# Designing a minibinder for a DsrE family protein

The target is a DsrE family protein from a Nitrospirota bacterium.

Target sequence: MKNILLVIDGPPDGKTAEKLRMGVGLTLDDGNKVSALLIDEGVFTASGLAREDRPDRPAWYEIDKHLEIFGDLNIDLIAHEPSVRGRDLRLDRFGIRLAVDKEVSLLLENADIVIT

Starting minibinder: SKKEELLEAMKNLIPLVKSKNIEKKAQKIIKRFINDDDDSEDELYDLAQILRDMYLSAKKNGLIVSPEDQKELDKIIKEYEN

Folding the sequences together gives this model.
Amino acid sequence: MKNILLVIDGPPDGKTAEKLRMGVGLTLDDGNKVSALLIDEGVFTASGLAREDRPDRPAWYEIDKHLEIFGDLNIDLIAHEPSVRGRDLRLDRFGIRLAVDKEVSLLLENADIVIT
Amino acid sequence: SKKEELLEAMKNLIPLVKSKNIEKKAQKIIKRFINDDDDSEDELYDLAQILRDMYLSAKKNGLIVSPEDQKELDKIIKEYEN
């Protein structure tokens, strides 16, 4: 069993969408356990903003679809609590779990593969 | 449509993956893609990559196909990688 951690640390763009798509595909191997960590600017990926309130970026549609698939497939979606703190983010759409710094350190240490 | 071809290939592969866990995941992915109207190149690229990952997993689990069927599957996957 390989623990694979996707690190989403950049804005909701095409690179973020591709990482999420890769995560979905990687779960189609029983040898893989996939999780995703939203940290720094990556916490905006799951902001919960209504579609009409988002920037006109093609990546938003792909990102939302893949995050819904994460929920369907029970892929753990974890947000760095300090990165979320003080921001006006709604994180209730996708089953996100918050993690403090110690938990984030353990996630990184326990990962066999980290995709940044 | 090209999207329908990719989805049909995924459906045909489901009974061959030899894993109930992967079959359930594949069915949920197919349902999500069938339920939207998106036929964009990004959508087709995403489906083709997921189909490839599913096929590679099935081969790892012992799937054996005729050389002719393998060529057909490889052709479908490669058509949408570019």

All structures here come from modelling, and every effect on binding is a prediction drawn from those models, not a measurement.

## The binder's third helix, near target Arg21

The first design carries p.Asp46Asn, and predicted affinity decreases. Binder Asp46 packs against the target's Arg21 and His66, close to the like charges of Glu18 and Glu62. Asparagine removes that repulsion but keeps only the His66 contact. Binder Tyr45 also loses its hydrogen bond to target Glu18, so the lost contacts seem to outweigh any electrostatic relief. The starting design remains the reference, against which new mutations are made and judged.

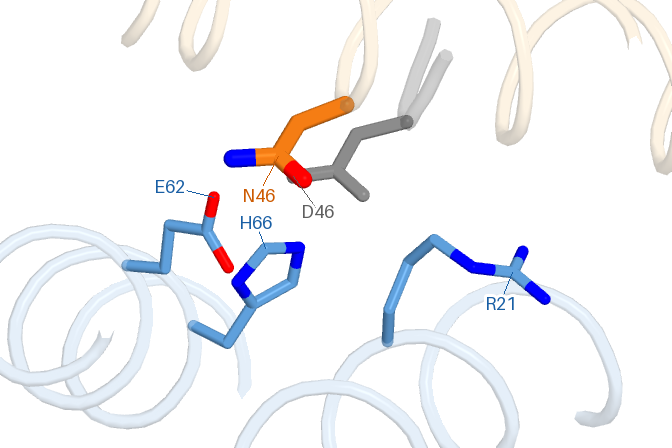
The p.Asp46Asn site, with the old side chain in gray, the new one in orange, and target Arg21, Glu62 and His66 in blue. These views use one predicted model apiece and draw its polar contacts as dashes; only those that persist from model to model count as bonds in the text.

## The second helix, along target Leu28 and Asp30

Combining p.Asn21Ser, p.Ile22Glu and p.Ile76Val is expected to reduce affinity sharply. In the reference, binder Asn21 hydrogen-bonds to target Asp30, binder Ile22 rests on target Leu28 and Asp30, and binder Ile76 has no lasting contact. The mutant cannot be placed reliably on the target, so there are no new contacts to compare.

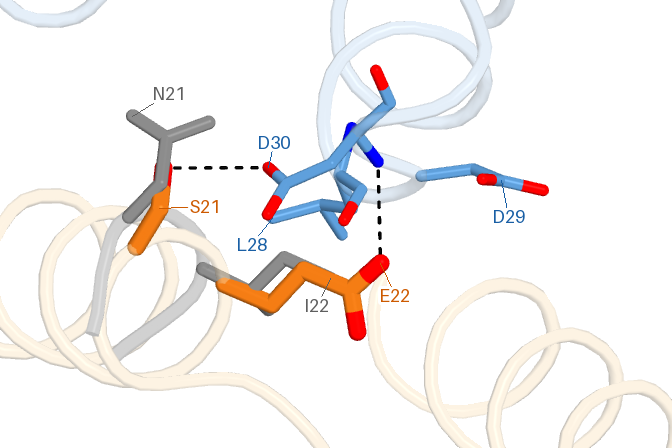
Mutations p.Ile22Glu and p.Asn21Ser beside target Leu28, Asp29 and Asp30.

With p.Ile29Val alone, the modelled interface deteriorates severely. Binder Ile29 sits against a hydrophobic patch formed by the target's Val24, Leu28 and Leu73. Valine is just one carbon smaller, yet no dependable binding arrangement emerges. A plausible reading is that the patch needs isoleucine's full reach.

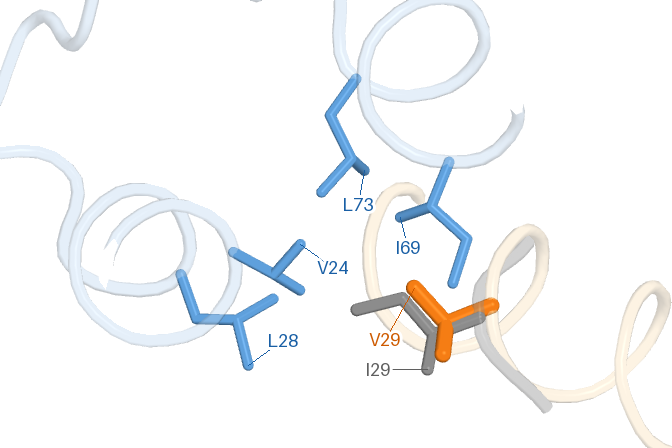
The p.Ile29Val site among target Val24, Leu28, Ile69 and Leu73.

Predicted affinity decreases steeply when p.Ile22Glu, p.Arg32His and p.Gln49Gly are made together. Binder Arg32 forms salt bridges with target Glu68 and Asp72, which a shorter, mostly neutral histidine is poorly equipped to keep. Binder Gln49 packs on target Arg21, and glycine has no side chain to take its place. The placement is again uncertain, and no single mutation can be blamed.

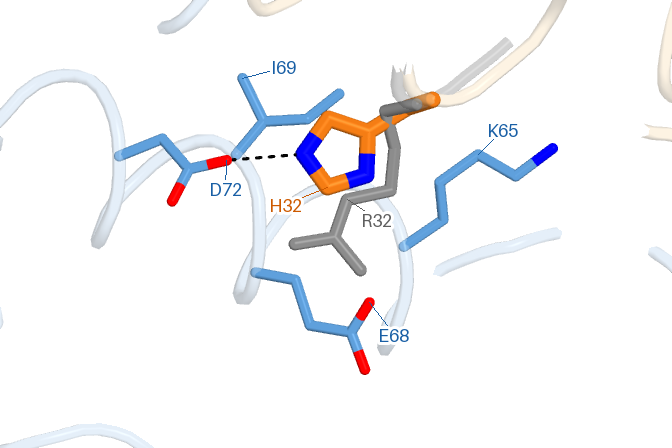
The p.Arg32His site facing target Lys65, Glu68, Ile69 and Asp72.

Tested by itself, p.Ile22Glu is expected to reduce affinity greatly. It replaces the binder's hydrophobic contact at target Leu28 with a carboxylate near target Asp29 and Asp30. With no trustworthy complex to inspect, charge repulsion is only an inference. Still, this mutation is enough to account for both earlier combinations containing it, which therefore say little about their other mutations.

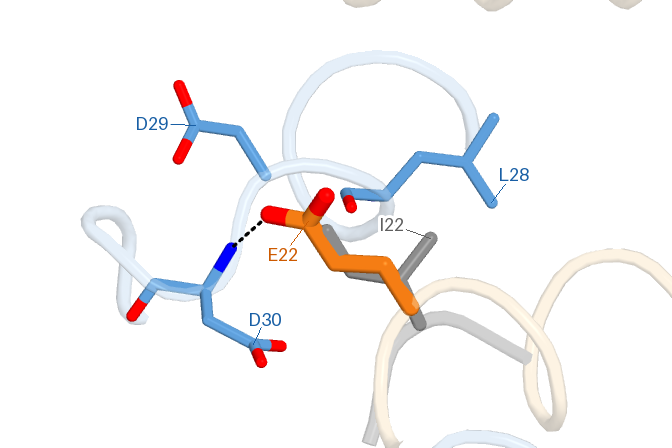
The single mutation p.Ile22Glu next to target Leu28, Asp29 and Asp30.

## The third helix and the face of the second

The next design joins p.Asp46Thr, p.Met54Ala and p.Asp69Ile, and its modelled interface deteriorates markedly. The binder settles in a different position. Its Thr46 keeps none of the aspartate's contacts, while Ala54 meets target Arg21 and Val24, whereas methionine only grazed target Leu28. Binder residue 69 has no stable contact in either form. Binder Asn21 and Ile22 lose their contacts with target Asp30, but which mutation drives the move is unresolved.

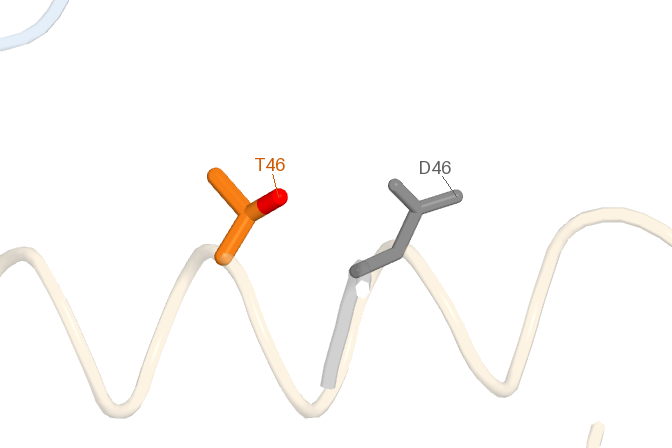
The p.Asp46Thr site, with the old binder laid onto the new pose and no target residue near enough to draw.

For p.Ile22Glu with p.Phe33Tyr and p.Ile64Lys, predicted affinity decreases strongly. This time the model shows binder Glu22 crowded against the like charges of target Asp29 and Asp30, despite a hydrogen bond to the Asp30 backbone. That supports the repulsion inferred earlier. Binder Tyr33 retains phenylalanine's contact with target Lys65 but not with Ile69, and binder residue 64 remains uninvolved.

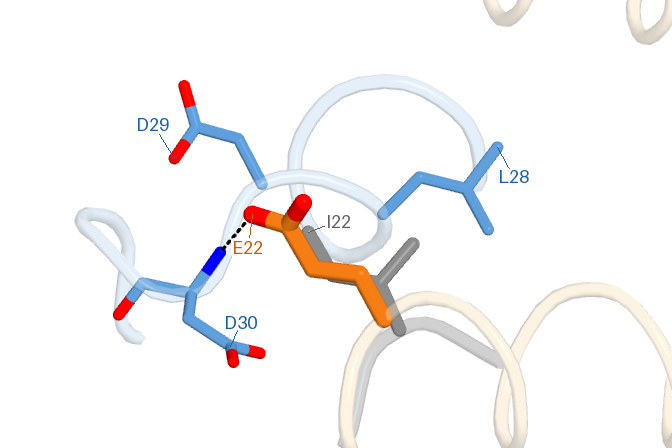
Mutation p.Ile22Glu in the triple mutant, with target Leu28, Asp29 and Asp30.

A single change, p.Asn61Leu, is expected to reduce affinity substantially. Binder Asn61 has no regular partner, whereas leucine packs on the target's Met22 and Leu26. The binder shifts, and its Ser19 and Asn21 give up their hydrogen bonds to target Asp30. The new hydrophobic contact may draw the binder away from a better arrangement.

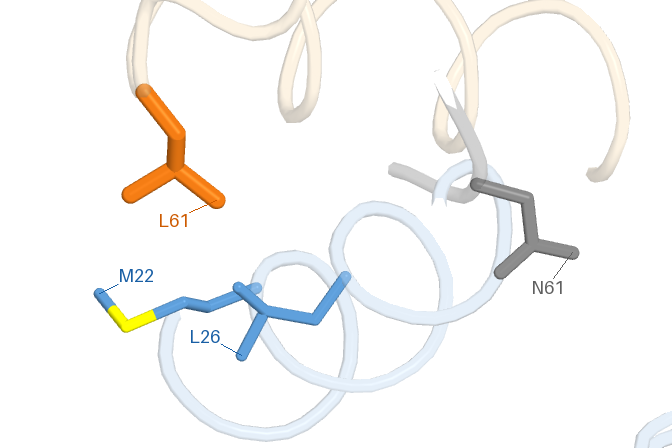
The p.Asn61Leu site near target Met22 and Leu26, with the old binder superimposed on the new pose.

## Around target Leu28, Glu18 and Lys65

With p.Ile22Thr, the modelled interface improves. Like isoleucine, binder Thr22 packs on target Leu28, and it adds a hydrogen bond to that residue's backbone. Threonine offers a methyl group and a hydroxyl without glutamate's negative charge, which probably suits this boundary between a hydrophobic patch and an acidic loop. This design becomes the reference.

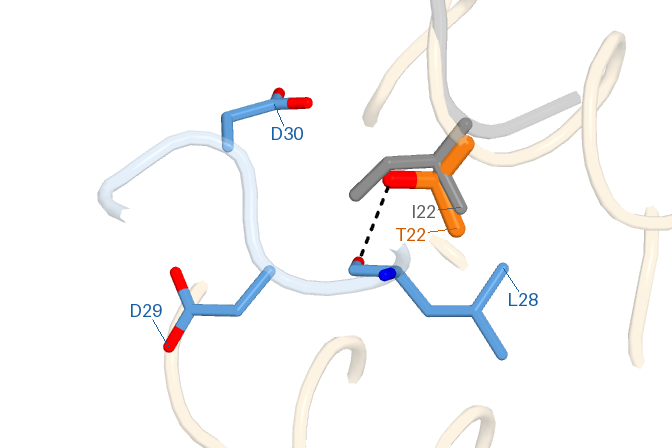
Mutation p.Ile22Thr alongside target Leu28, Asp29 and Asp30.

Introducing p.Tyr45Lys makes predicted affinity decrease sharply. Binder Tyr45 both packs against and hydrogen-bonds to target Glu18. Lysine might seem a natural partner for a glutamate, but it forms no persistent contact. The rigid ring may hold a polar group in place where a flexible chain does not.

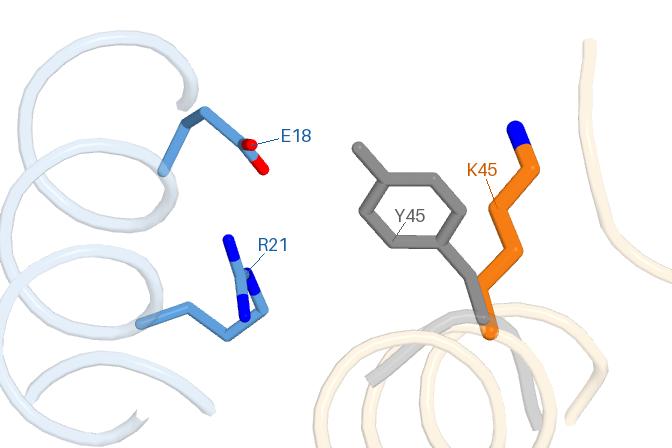
The p.Tyr45Lys site near target Glu18 and Arg21.

Mutation p.Phe33Tyr, now on its own, leaves the modelled interface about as good as the reference. Binder Tyr33 keeps the packing on target Lys65, reaches target Ile69 and hydrogen-bonds to target His66. Meanwhile, binder Tyr45 and Asp46 lose packing on target Glu18 and His66, respectively. Gains and losses appear to cancel, and Phe33 is retained.

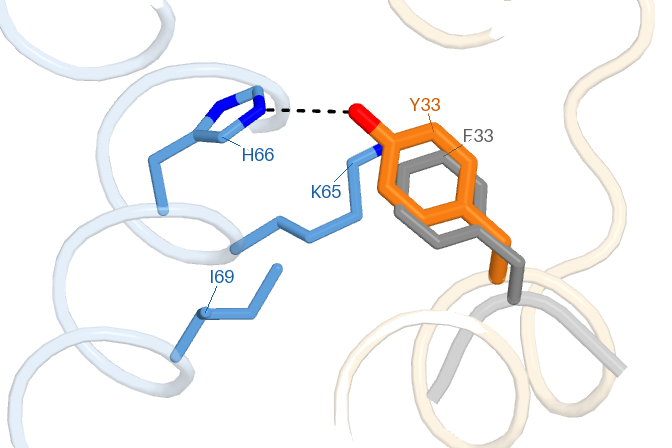
Mutation p.Phe33Tyr with target Lys65, His66 and Ile69.

## Across from the target's Glu62 helix

Together, p.Lys28Arg, p.Asp46Tyr and p.Ser57Thr are expected to reduce affinity considerably. Binder Lys28 packs on target Asp72 and Leu73 and hydrogen-bonds to the Asp72 backbone, whereas arginine only brushes Asp72. Binder Thr57 touches target Leu28 but lacks serine's hydrogen bond to its backbone. Binder Tyr46 leaves target Arg21 and Glu62 for Lys65 and Ile69, and hydrogen-bonds to His66. These new contacts apparently fail to offset the losses, though the mutations cannot be separated.

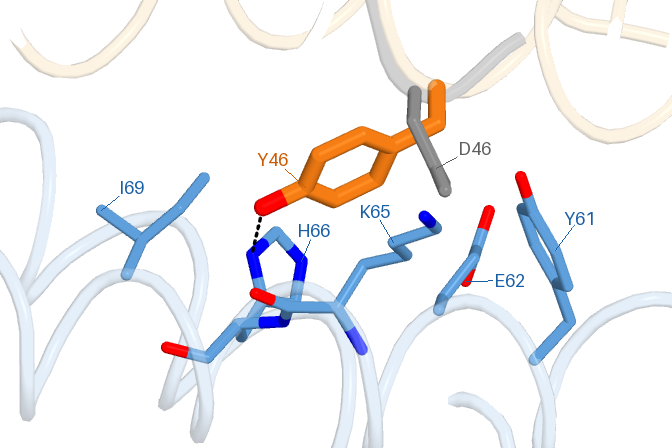
The p.Asp46Tyr site among target Tyr61, Glu62, Lys65, His66 and Ile69, with the old binder overlaid on the new pose.

With p.Ala26Leu, p.Asp46Thr and p.Gln49Lys combined, predicted affinity increases. The binder moves, and its Thr46 packs on target Glu62 and Lys65 without aspartate's repulsion from Glu62. Binder Lys49 keeps glutamine's packing on target Arg21, despite their like charges, and adds a salt bridge to target Glu62. Binder Leu26, like alanine, only skims target Leu28.

Better charge matching around target Glu62 is a reasonable explanation, but no mutation earns the credit alone. Neutralizing binder residue 46 was not enough with asparagine, and threonine fared poorly in other company. All three mutations carry forward into the new reference.

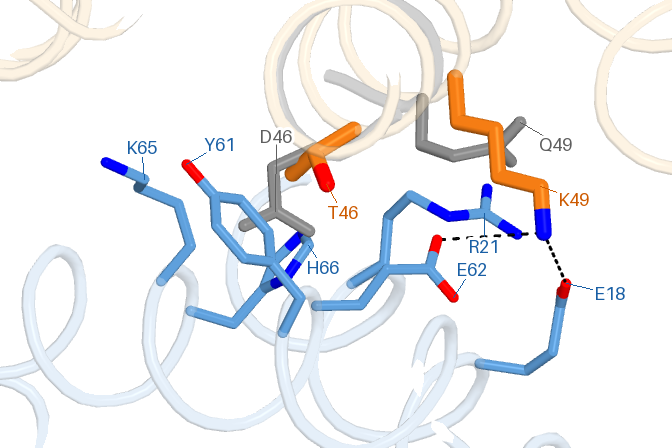
Mutations p.Asp46Thr and p.Gln49Lys near target Glu18, Arg21, Tyr61, Glu62, Lys65 and His66, with the old binder laid onto the new pose.

The modelled interface deteriorates greatly under p.Glu43Trp, p.Thr46Arg and p.Lys49Tyr. Binder Glu43 hydrogen-bonds to target Tyr61 and forms a salt bridge with target Lys65, while tryptophan merely packs on Lys65. Binder Tyr49 stays against target Arg21 but drops the salt bridge to target Glu62, which binder Arg46 takes up. Keeping a positive charge at Glu62 thus seems insufficient amid these other changes.

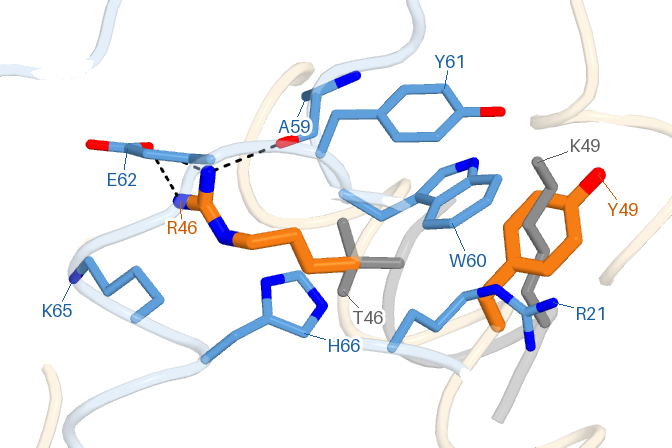
Mutations p.Thr46Arg and p.Lys49Tyr, with target Arg21, Ala59, Trp60, Tyr61, Glu62, Lys65 and His66.

## Beside target Glu68 and Arg21

A design with p.Ile29Val, p.Arg32His and p.Asp69Ile is expected to reduce affinity heavily. Binder His32 hydrogen-bonds to target Glu68 but loses arginine's salt bridges to Glu68 and Asp72. Binder Val29 keeps target Leu73 and adds Ile69, and binder residue 69 still has no regular partner. The missing salt bridges are a likely cost. Valine may contribute too, given its earlier result, although its contacts here do not show why.

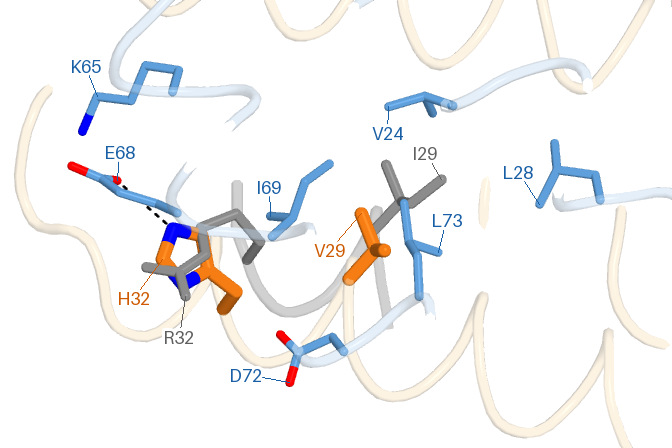
Mutations p.Arg32His and p.Ile29Val facing target Val24, Leu28, Lys65, Glu68, Ile69, Asp72 and Leu73.

When p.Lys49Gly is made alone, predicted affinity decreases by a wide margin. Glycine at binder position 49 loses the salt bridge to target Glu62 and hardly reaches target Arg21, and neighbouring binder Ile50 also loses Arg21. The lysine's contacts seem to outweigh its repulsion from that arginine, though glycine may also weaken the helix. The reference is unchanged.

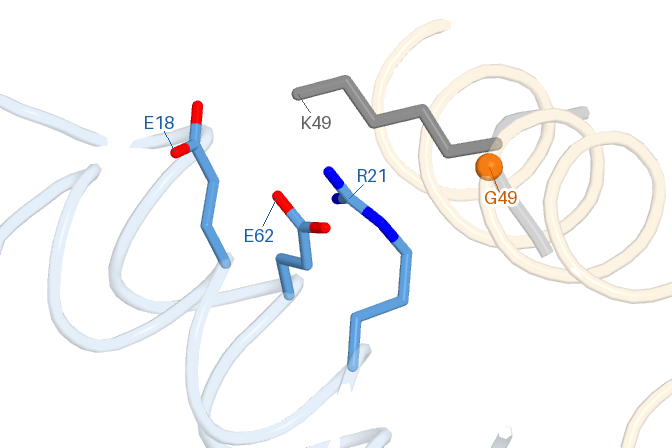
The p.Lys49Gly site near target Glu18, Arg21 and Glu62.

## The whole interface

The best design carries p.Ile22Thr, p.Ala26Leu, p.Asp46Thr and p.Gln49Lys. Its interface is modelled with confidence, and its predicted affinity is far above that of the start.

Final minibinder: SKKEELLEAMKNLIPLVKSKNTEKKLQKIIKRFINDDDDSEDELYTLAKILRDMYLSAKKNGLIVSPEDQKELDKIIKEYEN

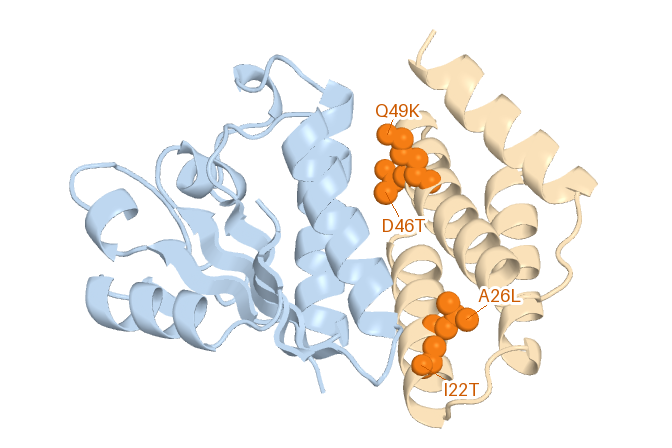
The final complex, with the target in pale blue, the binder in pale orange and side chains that differ from the start as orange spheres.

On the binder's second helix, the predictions favor a small, neutral hydrogen-bonding residue at position 22, where threonine meets target Leu28 and Asp30. They favor isoleucine at 29 against target Leu73, and either phenylalanine or tyrosine at 33 against target Lys65. Arg32 supplies a long positive side chain for target Glu68 and Asp72, although it was never changed alone.

On the third helix, they favor an aromatic Tyr45 and a long, positive Lys49 that spans target Arg21 and Glu62, with Thr46 supported only in combination. Binder Glu43 and Asp53 answer the target's Lys65 and Arg21 with negative charge, though neither was tested in isolation.

The models argue against glutamate at binder position 22, valine at 29, lysine at 45, glycine at 49 and leucine at 61, and against simply swapping Asp46 for asparagine. Overall, they favor matching the target's local charges while preserving the packing around them.